Researcher: The target is a DUF2513 domain-containing protein from Eubacteriales: MTIDTKHQVLYALYSEYQKDIPDMESINAAVLDMEVPVFNAALLKLQNEGYIQGFDWRPPETMDARKIISSYRKNIYLTRKGVEYVEKLASIAESMPARKKIAELAKQVGLFGMDILKSFILSQIT
The starting nanobody, numbered sequentially along its chain, is: QVQLVESGGGLVQAEGSLRLSCLVSGDTKNYNSLGWYRQAPGKQREFVARILRDGRIYYADSVRGRFTISKDNSKKTLYLQMGSLQPEDTAVYYCRLLSNTAYWGQGTQVTVSS

A model of the two together, with the target as the first chain:
Amino acid sequence: MTIDTKHQVLYALYSEYQKDIPDMESINAAVLDMEVPVFNAALLKLQNEGYIQGFDWRPPETMDARKIISSYRKNIYLTRKGVEYVEKLASIAESMPARKKIAELAKQVGLFGMDILKSFILSQIT
Amino acid sequence: QVQLVESGGGLVQAEGSLRLSCLVSGDTKNYNSLGWYRQAPGKQREFVARILRDGRIYYADSVRGRFTISKDNSKKTLYLQMGSLQPEDTAVYYCRLLSNTAYWGQGTQVTVSS
């Protein structure tokens, strides 16, 4: 069983959020090994579900079957709903130190054999 | 557009070494990453190693410490140096270039005998 792209992006954003000084723009399609349109669609889904805010996007002005979402990334933030959702899914206690939260998330992701995502999440503490 | 041609596969004994090459041709101005994946018989294709445009490198846990990914921009070639090879490393190895979309090579067979 694999983790869908929406959750992969959310977990990456969560791991960055745990830093003392997050740079949410550092979470991008390249670090997650995703095609850009797939990454942008994941961001749109997360925003529509209330897990993030600040994703600035536009529908394409001309239809291209391979590029359905154009985006301007500005000031993406996790909402409280998004943080709590990740912590519930990964059984992360709110009181855990950030380093332990990231390690626990990486452990849970690794149970699904998601080596790319696990490797990225662990890089956030090393 | 973009073409990827792998080479360097073959038969090697356990604990041996092999170096794979991937020649990248076409328009590669805006790629995000280059990487290696593998698919063993009866298994899904799995990540092995990748190098981002900015130079960051990532490995699968199963190959960390044994495999080294590198690139030579002047030769437009991605390499995978494989050491301490084991029978479970037997697979077809694919080169991948990620841009707005993914491009794949045709694959090269690596067979590790015990």
Where do they meet?

Modeller: The binder's CDR loops gather around the target's Ala30 to Val36, where acidic Asp33 and Glu35 lie among hydrophobic residues. Its framework also meets a target helix carrying Asp115, Ile116 and Lys118. All structures and outcomes here are predictions, untested by experiment.

Researcher: After changing threonine 101 to isoleucine in CDR3, how well does it bind?

Modeller: Probably better than before, and this becomes the reference. A hydrogen bond to the target's Glu35 gives way to packing, plausibly against glutamate's nonpolar stem. The binder's Arg96 also gains a hydrogen bond to the backbone of target Asp33.

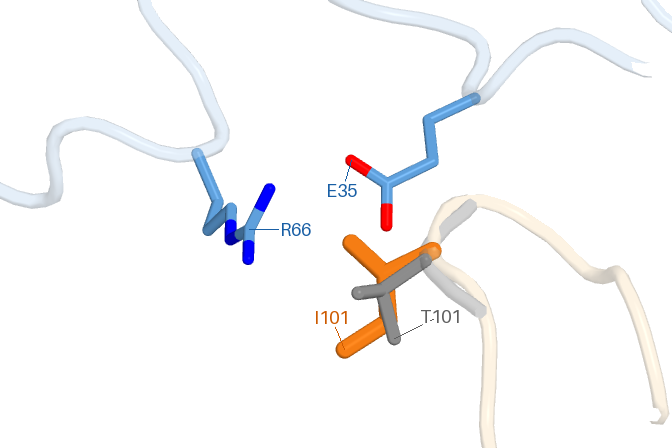
Threonine 101 to isoleucine beside target Glu35 and Arg66, with the old side chain gray, the new orange and target residues blue. Throughout, dashed lines are the polar contacts of just the one model drawn; only those that persist from model to model count as bonds in the text.

Researcher: Would leucine 52 to methionine, arginine 96 to leucine and asparagine 100 to aspartate hurt its grip?

Modeller: Yes, predicted binding weakens greatly, with no reliable placement. In the reference, these positions contact the target's Val31, Asp33 and Val36, respectively. Losing Arg96's salt bridge is a plausible cause, though not isolated here.

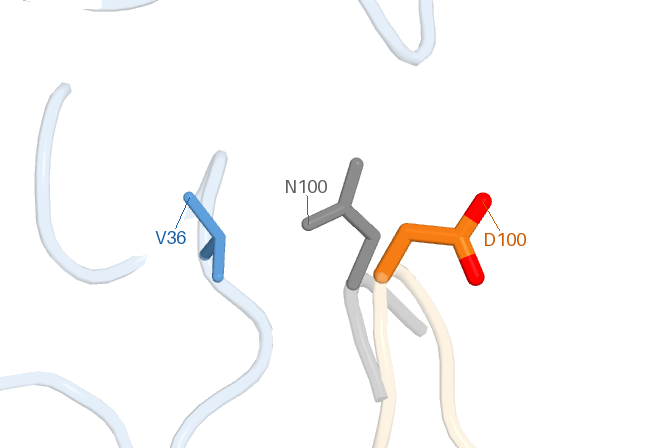
Asparagine 100 to aspartate near target Val36, overlaid on the earlier pose.

Researcher: Which binds more tightly, the reference or a design with lysine 29 to serine, asparagine 100 to aspartate and isoleucine 101 to threonine?

Modeller: The reference is expected to. Position 29 has no lasting contact either way, while position 100 loses its backbone hydrogen bond to target Val36. Thr101 trades packing for its old hydrogen bond, and Arg96 loses its added bond to target Asp33.

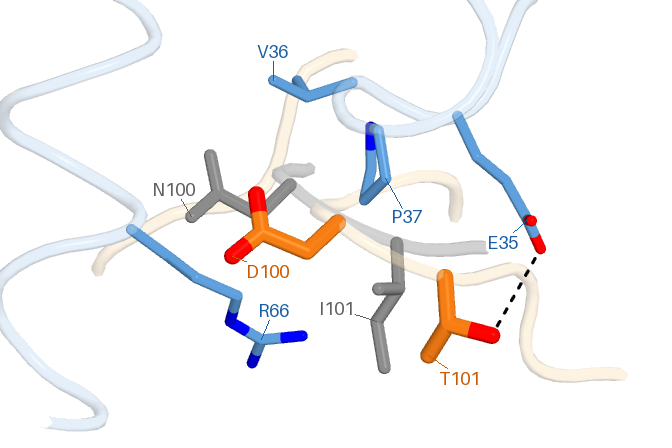
Asparagine 100 to aspartate and isoleucine 101 to threonine, with target Glu35, Val36, Pro37 and Arg66.

Researcher: Is arginine 96 to proline, in CDR3, enhancing, neutral or detrimental?

Modeller: Strongly detrimental in the prediction, leaving no dependable pose. Proline can supply neither the salt bridge nor the hydrogen bond to target Asp33, and may distort the loop's base.

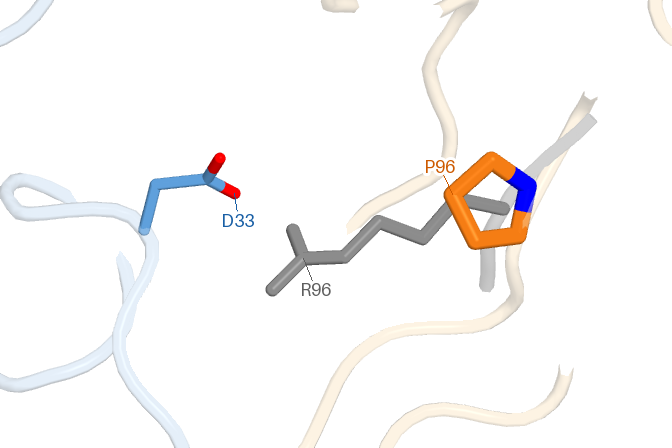
Arginine 96 to proline near target Asp33, overlaid on the earlier pose.

Researcher: Is binding diminished with serine 33 to isoleucine, leucine 98 to phenylalanine and asparagine 100 to alanine?

Modeller: Yes, predicted binding falls sharply, and placement is uncertain. The binder's Ser33 grazes target Asp33, Leu98 rests against Asp33, Met34 and Glu35, and Asn100 holds Val36. Larger side chains at 33 and 98 may crowd this loop.

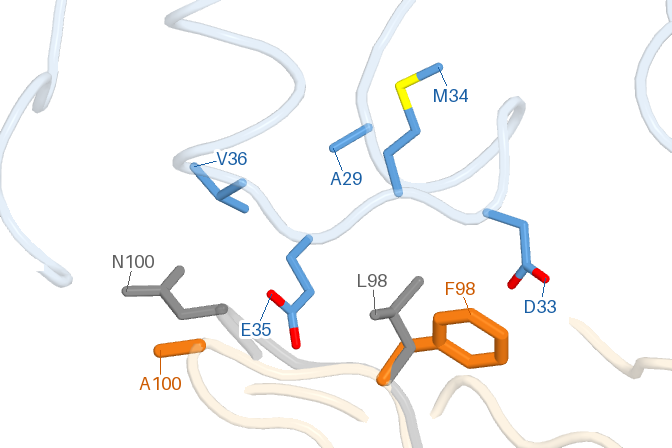
Leucine 98 to phenylalanine and asparagine 100 to alanine, overlaid on the earlier pose near target Asp33 to Val36.

Researcher: Is asparagine 32 to leucine, in CDR1, deleterious?

Modeller: No, it is predicted to help, and is carried forward. Both residues lie against the target's Ala30, whose methyl group probably suits a nonpolar partner better than an amide.

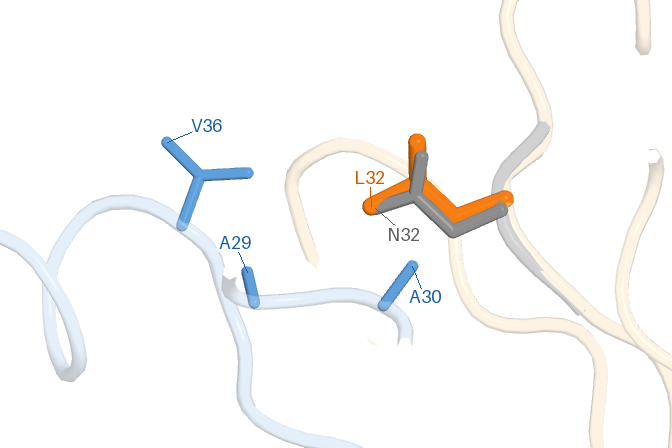
Asparagine 32 to leucine, with target Ala29, Ala30 and Val36.

Researcher: How well does it bind after serine 33 to aspartate, leucine 52 to tyrosine and asparagine 100 to proline?

Modeller: Probably far less well, with no trustworthy pose. The new aspartate may repel target Asp33, tyrosine may crowd Val31, and proline may disturb the backbone pairing with Val36. Their effects cannot be separated.

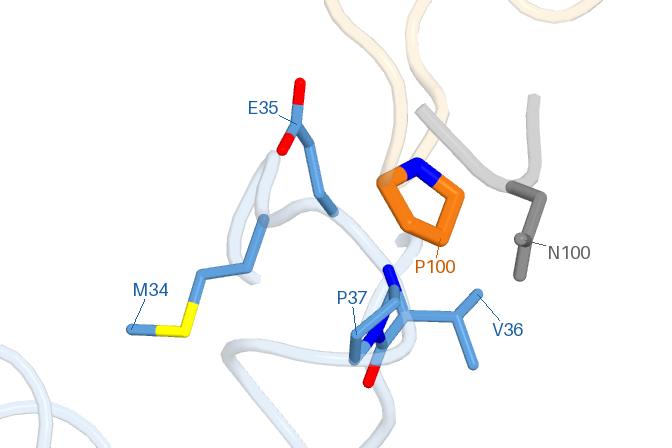
Asparagine 100 to proline near target Met34 to Pro37, overlaid on the earlier pose.

Researcher: Would arginine 50 to threonine, serine 99 to methionine and asparagine 100 to aspartate hurt its grip?

Modeller: No, they are expected to improve it, giving a new reference. Thr50 in CDR2 still touches target Asp33 but lacks arginine's bonds to the Ala30 and Val31 backbone. Met99 makes no stable contact, while Asp100 keeps the backbone bond to target Val36 and adds packing.

The binder's Tyr37 loses its bond to target Asp33, but Arg56 now reaches target Val31, and Tyr58 bonds to that residue's backbone and meets Ile116. The shorter threonine may make room for them, though no single change can take credit.

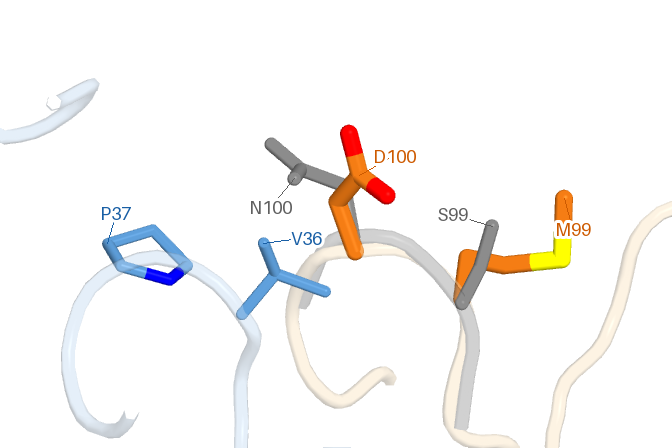
Asparagine 100 to aspartate and serine 99 to methionine, with target Val36 and Pro37.

Researcher: Compare tyrosine 58 to isoleucine, in CDR2, with the reference: which binds more tightly?

Modeller: The reference, by prediction. Isoleucine still touches the target's Ile116 and Ser119 but has no hydroxyl for the Val31 backbone. The binder's Thr50, Leu52 and Arg56 also lose packing, suggesting that tyrosine steadies its neighbours.

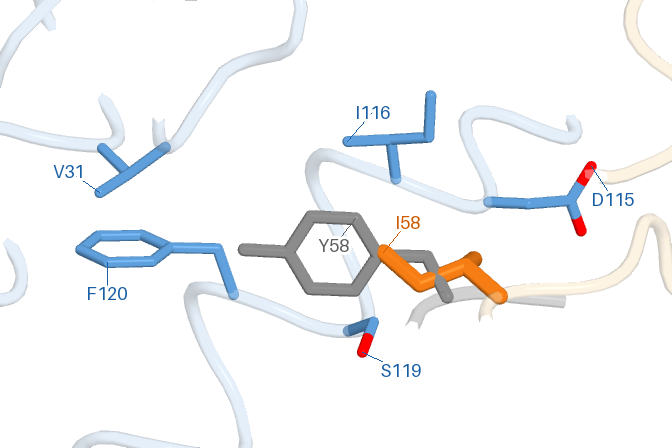
Tyrosine 58 to isoleucine, with target Val31, Ile116 and Ser119.

Researcher: How would you classify leucine 98 to isoleucine, in CDR3?

Modeller: Highly detrimental to modelled affinity, with no convincing pose. Both are hydrophobic, so the fit against the target's Asp33, Met34 and Glu35 probably depends on where the side chain branches.

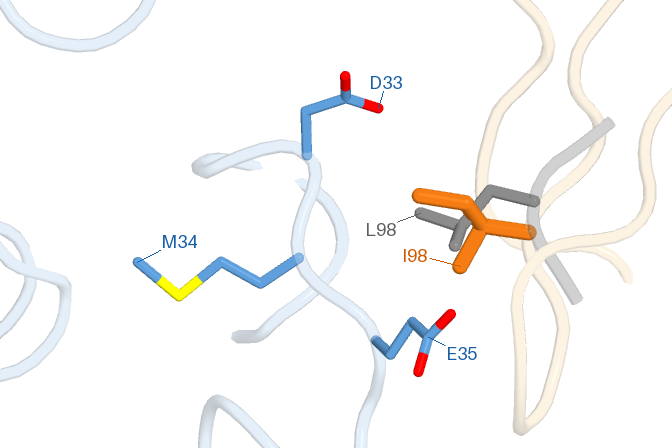
Leucine 98 to isoleucine, with target Asp33, Met34 and Glu35.

Researcher: Is binding diminished with arginine 56 to asparagine, leucine 98 to alanine and aspartate 100 to isoleucine?

Modeller: Yes, greatly in the prediction, and the arrangement is unresolved. Arg56 and Asp100 normally touch the target's Val31 and Val36. Alanine probably cannot fill Leu98's space, although all three changes could contribute.

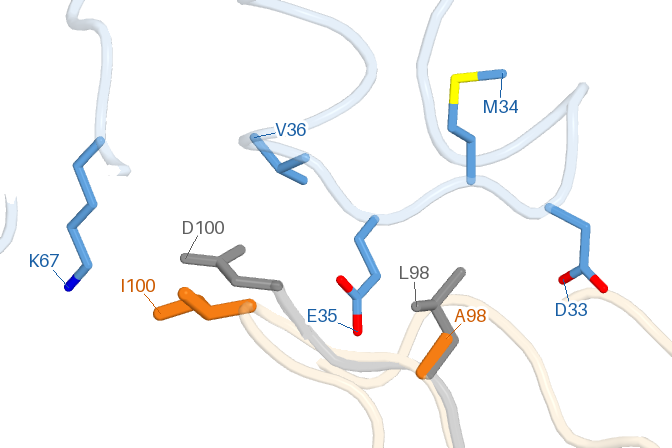
Aspartate 100 to isoleucine and leucine 98 to alanine, overlaid on the earlier pose near target Asp33 to Val36.

Researcher: Is arginine 53 to lysine, in CDR2, deleterious?

Modeller: No, it is predicted to be neutral, and the reference stays. Neither positive side chain steadily contacts the target. The binder's Leu52 loses touch with target Val31 at no evident cost.

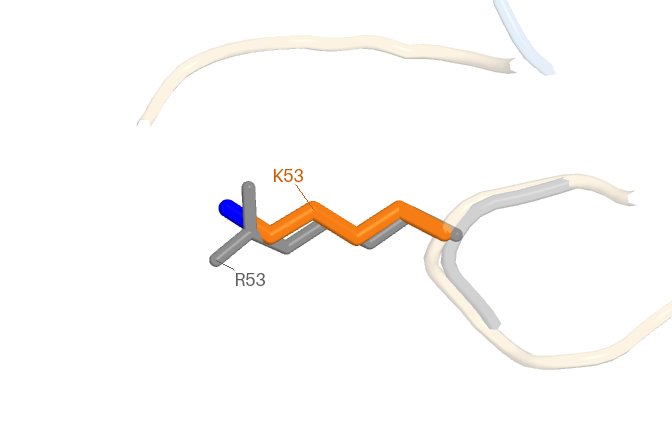
Arginine 53 to lysine, with no target residue close enough to draw.

Researcher: After alanine 102 to glutamate, in CDR3, how well does it bind?

Modeller: Probably much less well, and no credible pose emerges. Ala102 sits against target Glu35 and hydrogen-bonds to it through its own backbone, so another carboxylate there would likely be repelled.

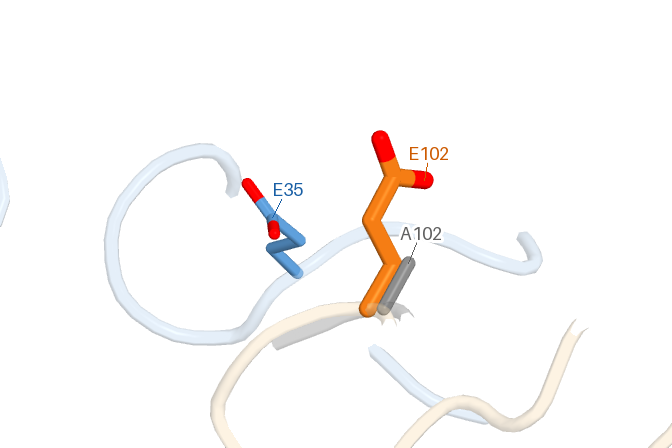
Alanine 102 to glutamate, with target Glu35.

Researcher: Would lysine 29 to serine, aspartate 54 to serine and tyrosine 59 to tryptophan loosen its grip?

Modeller: No, predicted binding improves, and this becomes the reference. Positions 29 in CDR1 and 54 in CDR2 have no persistent contact, and either aromatic at 59 only brushes target Asp115. The binder's Arg56 leaves target Val31. These contacts do not explain the gain.

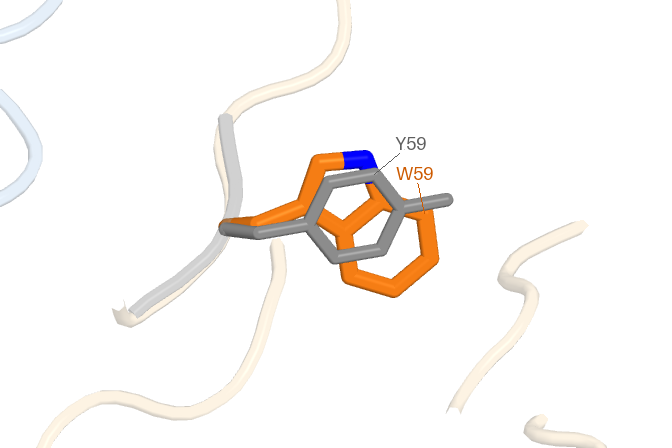
Tyrosine 59 to tryptophan, with no target residue close enough to draw.

Researcher: Which binds more tightly, the reference or a design with arginine 56 to serine, tyrosine 58 to tryptophan and leucine 98 to aspartate?

Modeller: The reference, by a wide predicted margin; the variant cannot be placed reliably. Arg56 by now lies against target Phe120 and bonds to Ser123, probably beyond serine's reach. Tryptophan lacks Tyr58's hydroxyl, and Asp98 would put negative charge beside the target's Asp33 and Glu35.

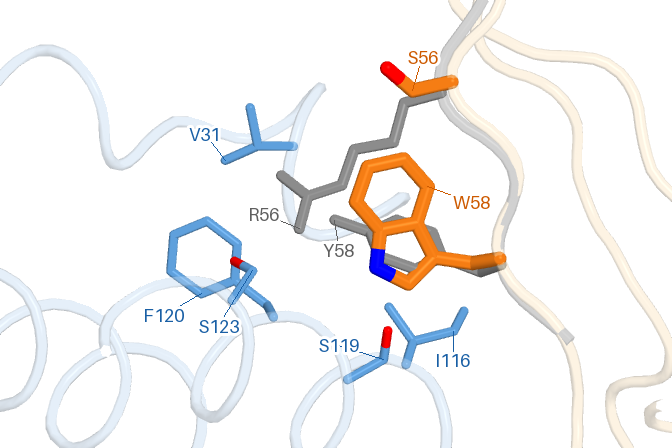
Tyrosine 58 to tryptophan and arginine 56 to serine, overlaid on the earlier pose near target Val31, Ile116, Phe120 and Ser123.

Researcher: Are threonine 50 to arginine, tyrosine 58 to phenylalanine and tryptophan 59 to tyrosine together enhancing, neutral or detrimental?

Modeller: Detrimental to predicted affinity. Arg50 regains the target's Ala30 and Val31 backbone, and Tyr37 replaces Thr50 in bonding to Asp33. However, Phe58 loses the Val31 bond and shifts to target Phe120. The binder's residues 59 and 61 lose contacts with target Asp115, and Ile101 leaves Pro37. These losses apparently outweigh the restored bonds.

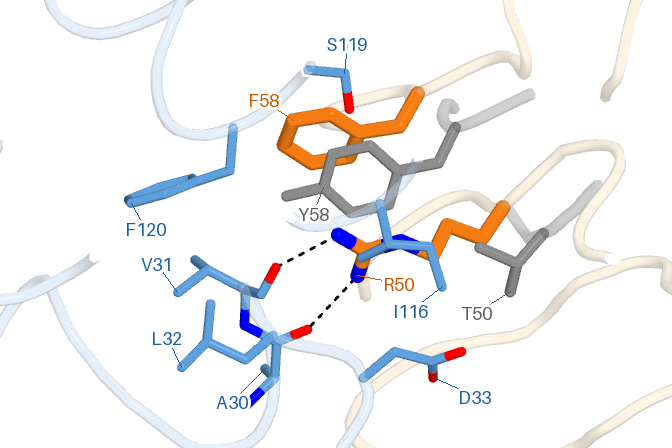
Tyrosine 58 to phenylalanine and threonine 50 to arginine, with target Ala30, Val31, Asp33 and Phe120.

Researcher: Which design is best overall?

Modeller: The one carrying Ser29, Leu32, Thr50, Ser54, Trp59, Met99, Asp100 and Ile101. It has a confidently modelled interface and is predicted to bind far better than the start: QVQLVESGGGLVQAEGSLRLSCLVSGDTSNYLSLGWYRQAPGKQREFVATILRSGRIYWADSVRGRFTISKDNSKKTLYLQMGSLQPEDTAVYYCRLLMDIAYWGQGTQVTVSS

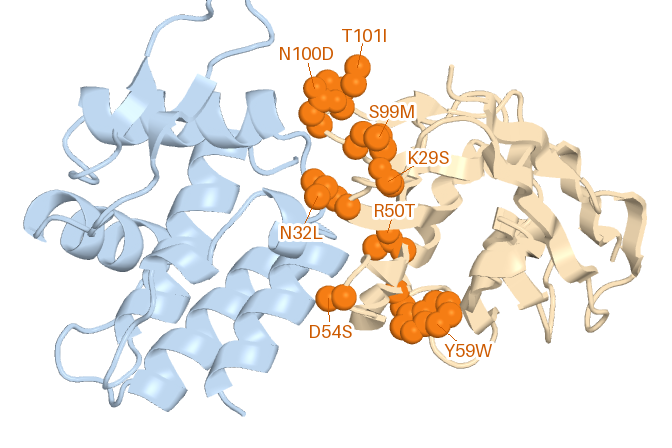
The final complex, with the target pale blue, the binder pale orange and changed side chains as orange spheres.

Researcher: What does this target want from a binder?

Modeller: Along its acidic loop, the predictions favor positive Arg96 and small hydroxyl-bearing Ser33 and Thr50 around target Asp33. They favor leucine's particular shape at binder position 98, backbone hydrogen bonds from 100 and a small residue at 102, and hydrophobic side chains at 32 and 101, against target Ala30, Glu35 and Pro37.

Toward the helix, they favor Tyr58, which links the target's Val31 backbone with Ile116 and Ser119. The binder's aromatic Phe47 and long Arg56 add packing there. They disfavor proline at 96, reshaping Leu98, replacing Tyr58 and glutamate at 102. Acids at binder positions 33 and 98 also look risky, though that evidence comes only from combined changes.